Biochemist: The target is a pyrin domain-containing protein from Percomorphaceae: MTSACTITEAIADILEDLSEQNFEKFRHLLLDRRTNPRIKRGRVEGKNFLGVTEVMVSTFTEDGALTVTEELLRKIGLNAEANHLGKMCFELKYWT

The starting antibody Fv is: VH: QVQLQQWGAGLLKPSETLSLTCAVYGGSFGPSIWSWIRQPPGKGLEWIGEIFDTGGTLYNPSLKSRVTMSVDTSKNQFSLKVSSVTAADTAVYFCARIDGDDPGKMVWGKGTTVTVSS VL: QSVLTQPPSASGTPGQRVSISCSGSSSNIGRYFVWWYQQLPGTAPKLLIFANNKRPSGVPDRFSGSKSGTSASLAISGLRSEDEADYYCAADDRSSFSVVFGTGTKVTVL

Computed backbone of the complex, before any changes:
Amino acid sequence: MTSACTITEAIADILEDLSEQNFEKFRHLLLDRRTNPRIKRGRVEGKNFLGVTEVMVSTFTEDGALTVTEELLRKIGLNAEANHLGKMCFELKYWT
Amino acid sequence: QVQLQQWGAGLLKPSETLSLTCAVYGGSFGPSIWSWIRQPPGKGLEWIGEIFDTGGTLYNPSLKSRVTMSVDTSKNQFSLKVSSVTAADTAVYFCARIDGDDPGKMVWGKGTTVTVSS
Amino acid sequence: QSVLTQPPSASGTPGQRVSISCSGSSSNIGRYFVWWYQQLPGTAPKLLIFANNKRPSGVPDRFSGSKSGTSASLAISGLRSEDEADYYCAADDRSSFSVVFGTGTKVTVL
Repeated sequence: MTSACTITEAIADILEDLSEQNFEKFRHLLLDRRTNPRIKRGRVEGKNFLGVTEVMVSTFTEDGALTVTEELLRKIGLNAEANHLGKMCFELKYWT
Repeated sequence: QVQLQQWGAGLLKPSETLSLTCAVYGGSFGPSIWSWIRQPPGKGLEWIGEIFDTGGTLYNPSLKSRVTMSVDTSKNQFSLKVSSVTAADTAVYFCARIDGDDPGKMVWGKGTTVTVSS
Repeated sequence: QSVLTQPPSASGTPGQRVSISCSGSSSNIGRYFVWWYQQLPGTAPKLLIFANNKRPSGVPDRFSGSKSGTSASLAISGLRSEDEADYYCAADDRSSFSVVFGTGTKVTVL
């Protein structure tokens, strides 16, 4: 029962369903980003999908976190997930 | 009032490529989700896929290997291609546009009957 | 691929209330908005309900939608002969990253 009501919730919803392996890849790529602002390892170490989402939103803002999430999902090869996140956020931006 | 007009070849032989186009008329062209849906004779509706203004796509997994969709914003048109058709692809094909500002303004095209001969 | 299950038919006399169920799962109706479409004989579908229970402009308020858990329902009160049509629910589905339609319900006005 989670129609996402915000971009933050949409991100969390997508990350929640990642396999353990893909979530580890996501976290690794998030830390490996070379553009500012960067996230330090201590902020995401040991955190689940909710914690990682909160760190991204506080670091990049909601819109920035959306962009970064889509980028990283595609780098992992999860293009359907990235496209679906884009659809959810399109719906949130224009339909609520 | 936004309207959709559809066209494309309606009679195909097996292995050919289905190609349909849908155009938007009678309103402002805002952000949208563009969809294709089909309905075999006497059957229910089947979603084929959708494309966003950004170019992102989602496709029905059972059709994904054979389906391509595109949008030409300069012509207010969006298109469907289905390769390697068989008799199972015989259906009425509808386009639909979900308005980005108000999903209640969603419109469907009138449909294009596609028959794949034996 | 997942489908949403609807009864194949429903019927009523003019003035009665008819309800159509739409049964899904936690991957679709349990997560996402439900849409309802009306398809009059020989025509394209049209949007009847969006966002579970909202009516587009021009749809009479005798059409109402609801959702509970992984199921949704369309109700037609004050049934009229022009309501004789096929009705489809739809929702996004997380497991396939697609839109899934219901199996369809033919409403007959007796």

Where do they meet?

Structural biologist: At the target's N-terminus, an acidic helical patch around D13 and D17, and a helical stretch from A80 to W95. Antibody residues carry H: or L: and are numbered sequentially along each chain; target residues have no prefix. Every structure and outcome here is computed, not measured.

Biochemist: What does H:I33K/L:R31I/L:F97Y do?

Structural biologist: H:I33 touches K87, F90 and W95, L:R31 salt-bridges D13 and D17, and L:F97 covers A80, E81 and H84. The variant underperforms badly in silico, with no reliable pose. Lost salt bridges or a lysine beside K87 could be responsible.

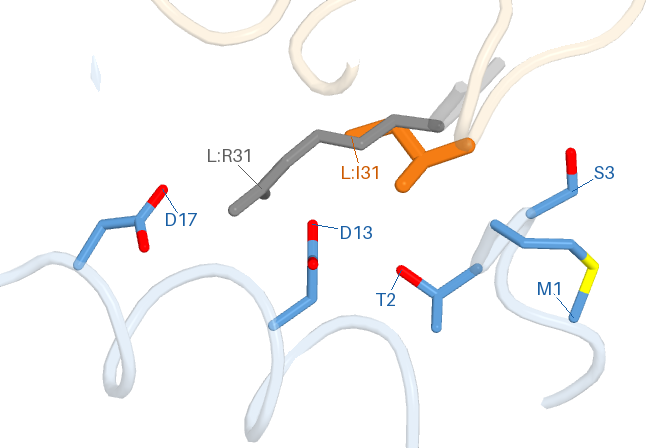
L:R31I laid onto the starting pose near M1, T2, S3, D13 and D17, with the old side chain gray, the new orange and the target blue. Each close-up shows one of several predicted models, with close polar atoms joined by dashes; the description keeps to bonds found in a majority of the models.

Biochemist: And H:D101Y/L:R94F/L:F97V?

Structural biologist: H:D101 grazes Y94 and W95, L:R94 pairs with D13 and D17, and L:F97 sits as before. The predicted result is level, so the reference stays. Tyrosine meets Y94, phenylalanine spans D13, I14, D17 and H84, and valine keeps A80 and H84. Added packing may offset lost charge pairs.

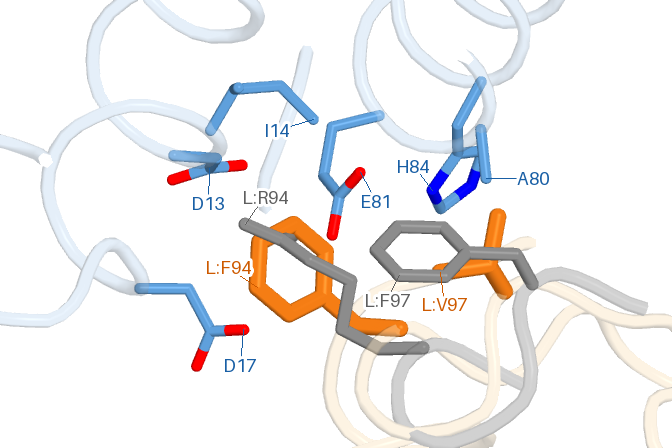
L:R94F/L:F97V with D13, I14, D17, A80, E81 and H84.

Biochemist: What about H:T57V/H:D99V/L:D92N?

Structural biologist: The H:T57 and H:D99 backbones hydrogen-bond to N83 and W95 respectively, while L:D92 salt-bridges K87 near the like-charged E91. This outperforms the start in silico and becomes the reference. H:V57 keeps its bond, H:V99 lies against F90 and E91, and L:N92 bonds to K87 and E91. Any of the three might contribute.

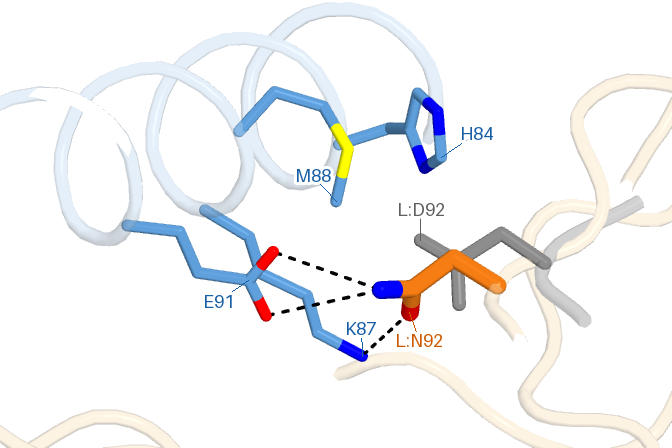
L:D92N among H84, K87, M88 and E91.

Biochemist: How does H:G56H/H:L58W/L:Y32M fare?

Structural biologist: H:G56 skims N83, H:L58 rests on A80 and N83, and L:Y32 contacts S3, H84 and M88. In silico it underperforms severely, yielding no trustworthy complex. Crowding near N83 is one possibility.

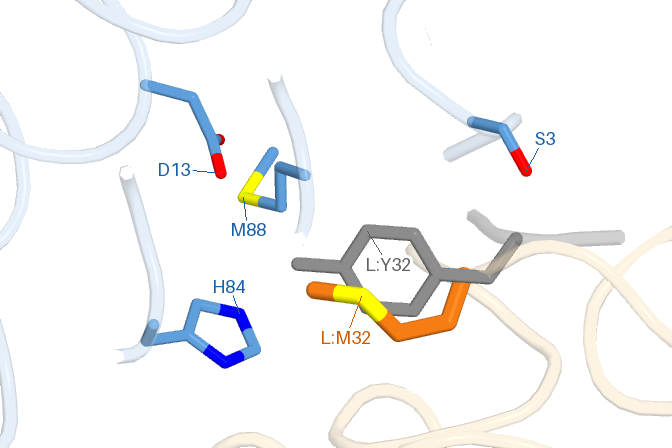
L:Y32M with S3, D13, H84 and M88.

Biochemist: And H:L58F alone?

Structural biologist: Replacing that leucine against A80 and N83 is enough to underperform heavily in silico. No dependable pose emerges, suggesting that a ring fits poorly against this part of the helix.

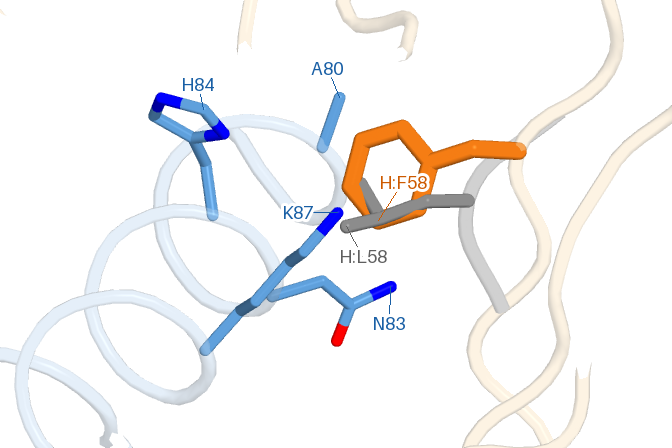
H:L58F beside A80, N83, H84 and K87.

Biochemist: What about the reversal L:N92D?

Structural biologist: The asparagine bonds to K87 and E91 and touches M88. Aspartate outperforms it in silico, giving a new reference. The restored K87 salt bridge apparently outweighs repulsion from E91, and the earlier gain now points to the retained H:T57V/H:D99V pair.

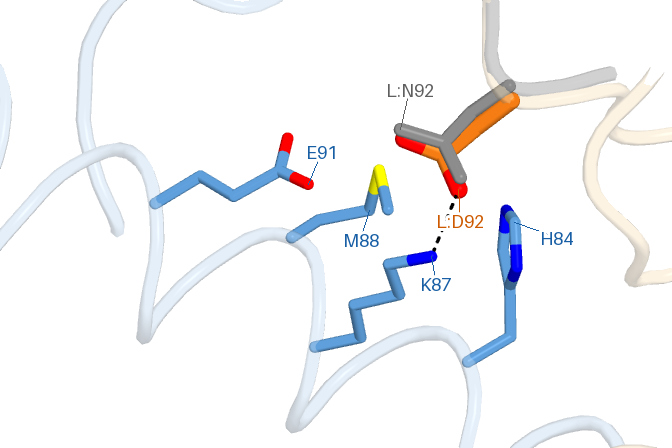
L:N92D among H84, K87, M88 and E91.

Biochemist: What happens with H:I33Y/H:G56S/L:F97Y?

Structural biologist: H:I33 contacts K87 and F90, H:G56 brushes N83, and L:F97 covers A80, E81 and H84. The variant underperforms in silico. Both tyrosines keep those partners, H:Y33 adds a bond to the K87 backbone, and serine hardly engages. Neighbours lose packing on Y94 and W95, which may be the cost.

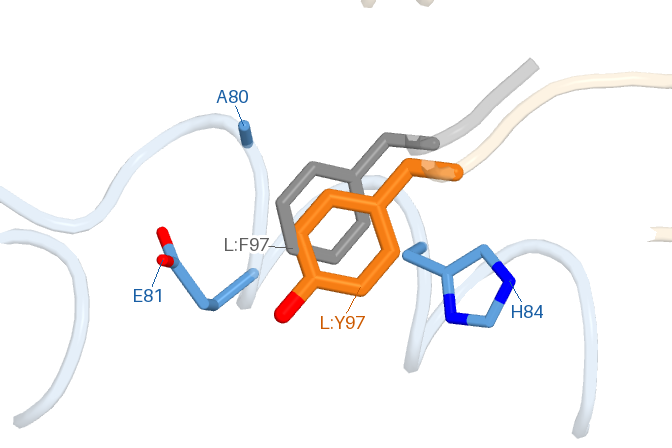
L:F97Y against A80, E81 and H84.

Biochemist: And L:R94I?

Structural biologist: The arginine salt-bridges D13 and D17 and bonds to the D13 backbone. Isoleucine underperforms in silico, keeping only packing against D13 and I14. The polar contacts probably matter; the earlier phenylalanine may have compensated through broader packing or its companion mutations.

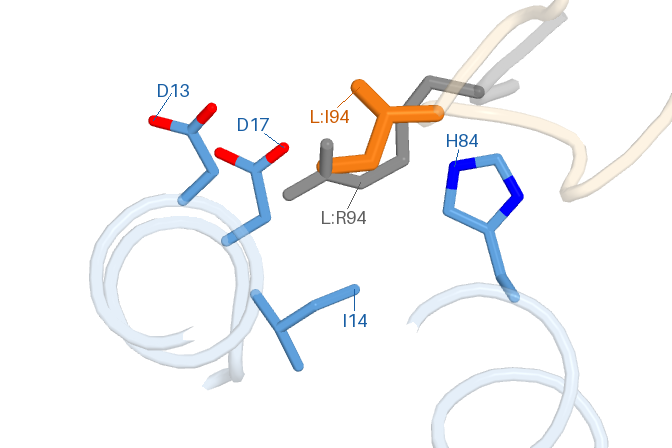
L:R94I with D13, I14, D17 and H84.

Biochemist: What does L:A51L change?

Structural biologist: L:A51 has no stable target contact. The mutation underperforms in silico. Leucine reaches W95, but other residues lose packing on H84, K87 and E91, so its bulk may shift the interface.

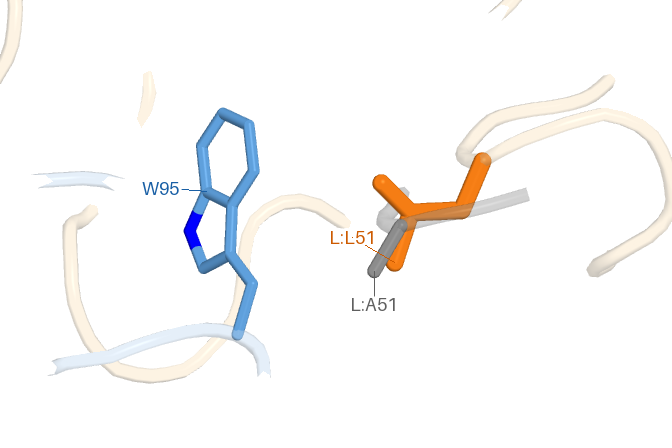
L:A51L near W95.

Biochemist: How about H:I98W/L:R31S/L:Y32H?

Structural biologist: H:I98 touches W95, L:R31 pairs with D13, and L:Y32 bonds to H84 and touches M88. Together the mutations underperform in silico. Tryptophan keeps W95 and histidine keeps M88, but that salt bridge and hydrogen bond disappear, plausibly explaining the decline.

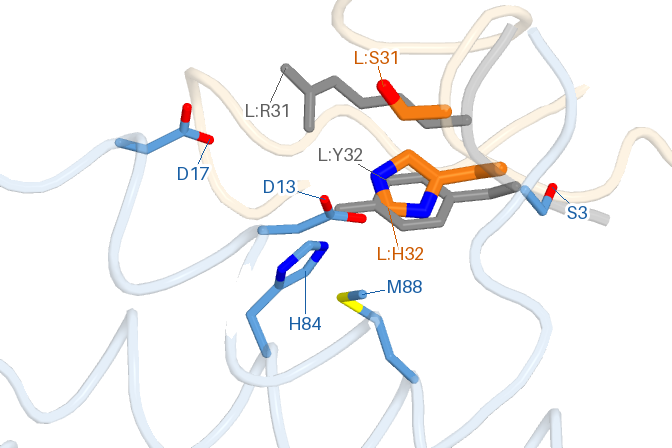
L:R31S/L:Y32H with S3, D13, D17, H84 and M88.

Biochemist: And H:I33Y/L:R31L/L:F97Y?

Structural biologist: H:I33 meets K87 and F90, L:R31 meets D13, and L:F97 meets A80, E81 and H84. This underperforms sharply in silico, without a credible pose. Both tyrosines appeared in a milder loss, which casts suspicion on removing the arginine.

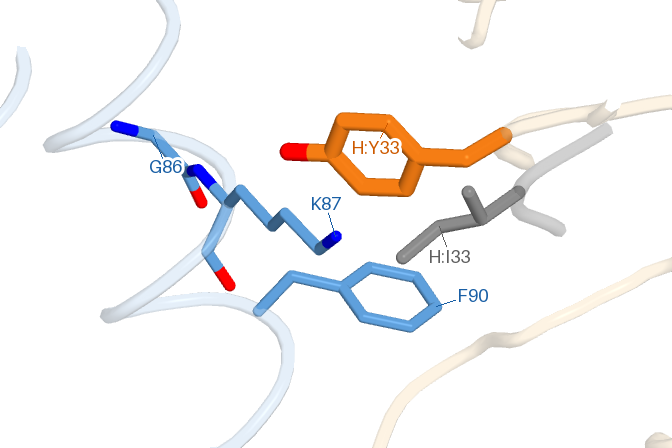
H:I33Y laid onto the reference pose near G86, K87 and F90.

Biochemist: What of H:G56S/H:V57I/L:V99T?

Structural biologist: H:G56 grazes N83, the H:V57 backbone bonds to it, and L:V99 skims K87. The variant underperforms by a wide margin in silico. Serine gains a bond to N83 and the other two keep their contacts. Some packing on K87 and M88 goes elsewhere, but the contacts don't explain so large a drop.

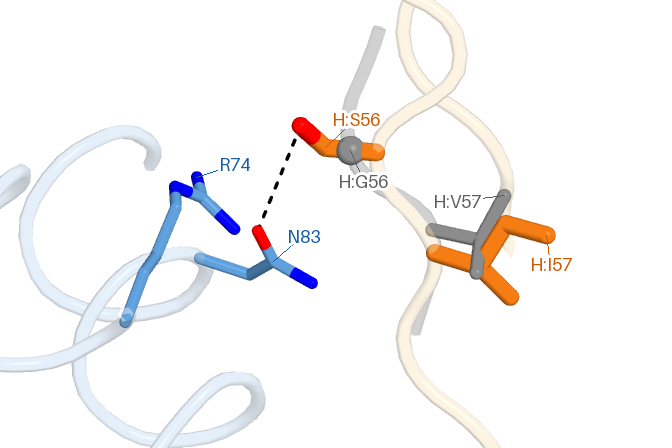
H:G56S/H:V57I beside R74 and N83.

Biochemist: What does L:R31I do by itself?

Structural biologist: It replaces the arginine paired with D13, and it greatly underperforms in silico. Isoleucine merely brushes S3, and several heavy-chain contacts with Y94 and W95 vanish. The charge pair seems to help position the whole antibody.

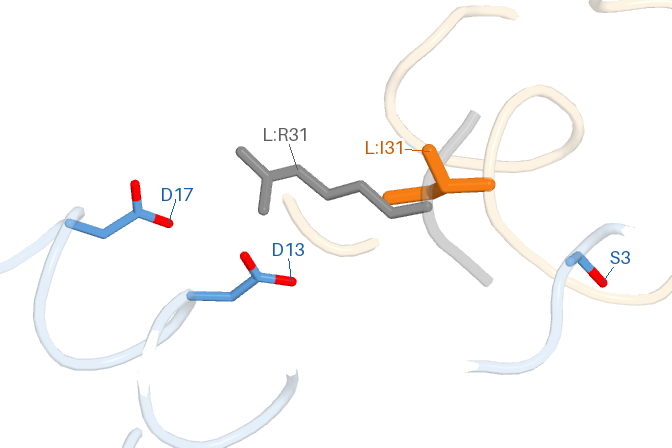
L:R31I with S3, D13 and D17.

Biochemist: And H:I98P/L:F33Y/L:D93E?

Structural biologist: H:I98 touches W95, L:F33 lies against E91, W95 and T96, and L:D93 grazes H84. This variant outperforms the reference in silico and replaces it. Proline contacts F90 and W95, tyrosine meets S3 and bonds to the A4 backbone, and glutamate has no steady partner. L:R31 and L:Y32 also gain bonds to D13. Better N-terminal anchoring may help, though no mutation is isolated.

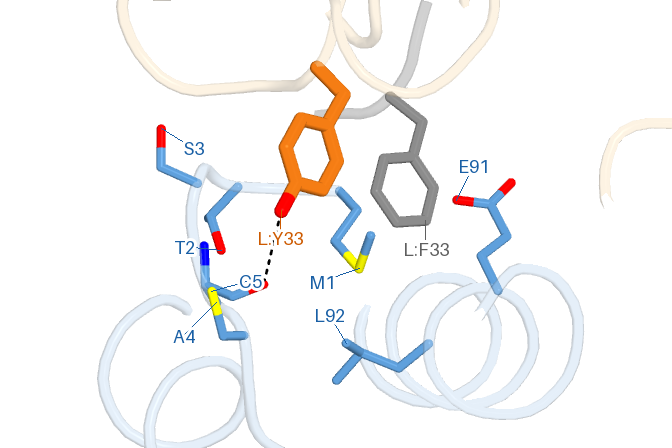
L:F33Y with M1 through C5, E91 and L92.

Biochemist: What about L:V99I?

Structural biologist: The valine scarcely reaches K87. In silico, isoleucine underperforms. It gains no contact itself, while L:Y33 loses its A4 bond and L:R94 its I14 packing, suggesting an indirect disturbance.

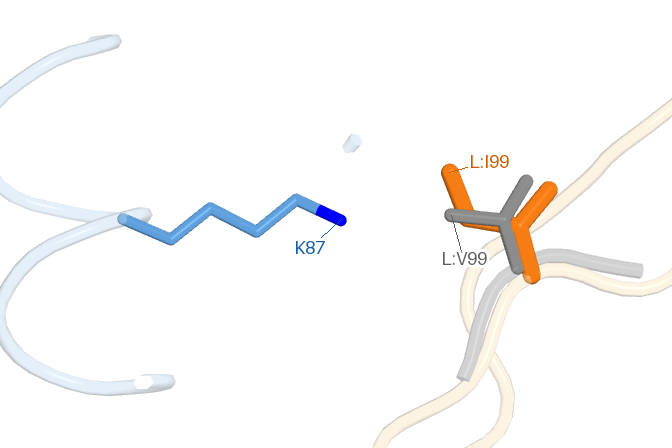
L:V99I near K87.

Biochemist: And H:I33L/H:L58Y/L:Y33S?

Structural biologist: H:I33 rests on F90, H:L58 on A80, N83 and H84, and L:Y33 holds S3 and A4. The combination underperforms drastically in silico, leaving no reliable pose. Another ring at H:58 is a plausible cause, though the other mutations may contribute.

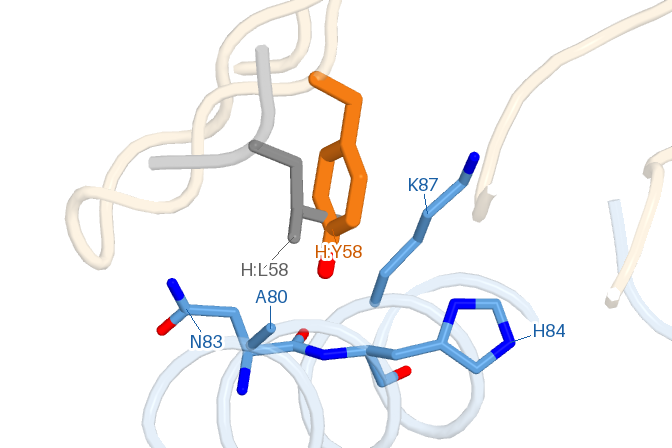
H:L58Y beside A80, N83, H84 and K87.

Biochemist: Which design comes out best overall?

Structural biologist: The one carrying H:T57V/H:I98P/H:D99V/L:F33Y/L:D93E, which far outperforms the start in silico and has a confidently modelled interface: VH: QVQLQQWGAGLLKPSETLSLTCAVYGGSFGPSIWSWIRQPPGKGLEWIGEIFDTGGVLYNPSLKSRVTMSVDTSKNQFSLKVSSVTAADTAVYFCARPVGDDPGKMVWGKGTTVTVSS VL: QSVLTQPPSASGTPGQRVSISCSGSSSNIGRYYVWWYQQLPGTAPKLLIFANNKRPSGVPDRFSGSKSGTSASLAISGLRSEDEADYYCAADERSSFSVVFGTGTKVTVL

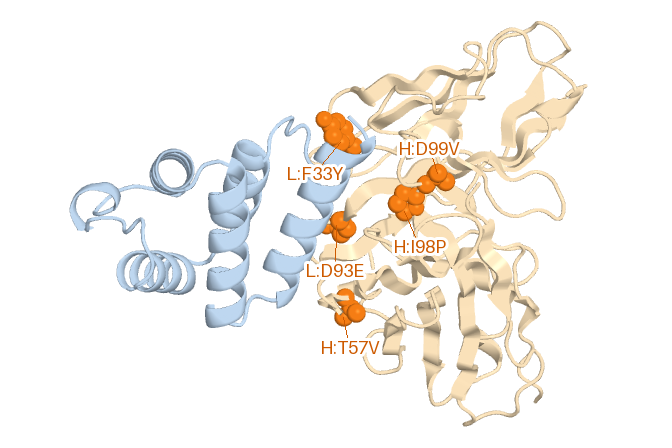
The final complex, with the target pale blue, the antibody pale orange and side chains that differ from the start as orange spheres.

Biochemist: So what does this target want?

Structural biologist: The predictions favor complementary charges: arginines at L:31 and L:94 facing D13 and D17, and aspartate at L:92 joining H:E50 at K87. They also favor leucine at H:58 against A80, N83 and H84.

Less directly supported is the best design's packing. H:I33, H:P98, H:P103, H:M106, L:W35 and L:F50 surround F90 and W95 with nonpolar surface, L:F97 covers A80 and H84, and tyrosines at L:32 and L:33 hydrogen-bond to D13 and the A4 backbone.

The predictions argue against uncharged replacements for L:R31, aromatic rings at H:58, and extra bulk at L:51 or L:99, where a larger side chain appears to cost contacts elsewhere.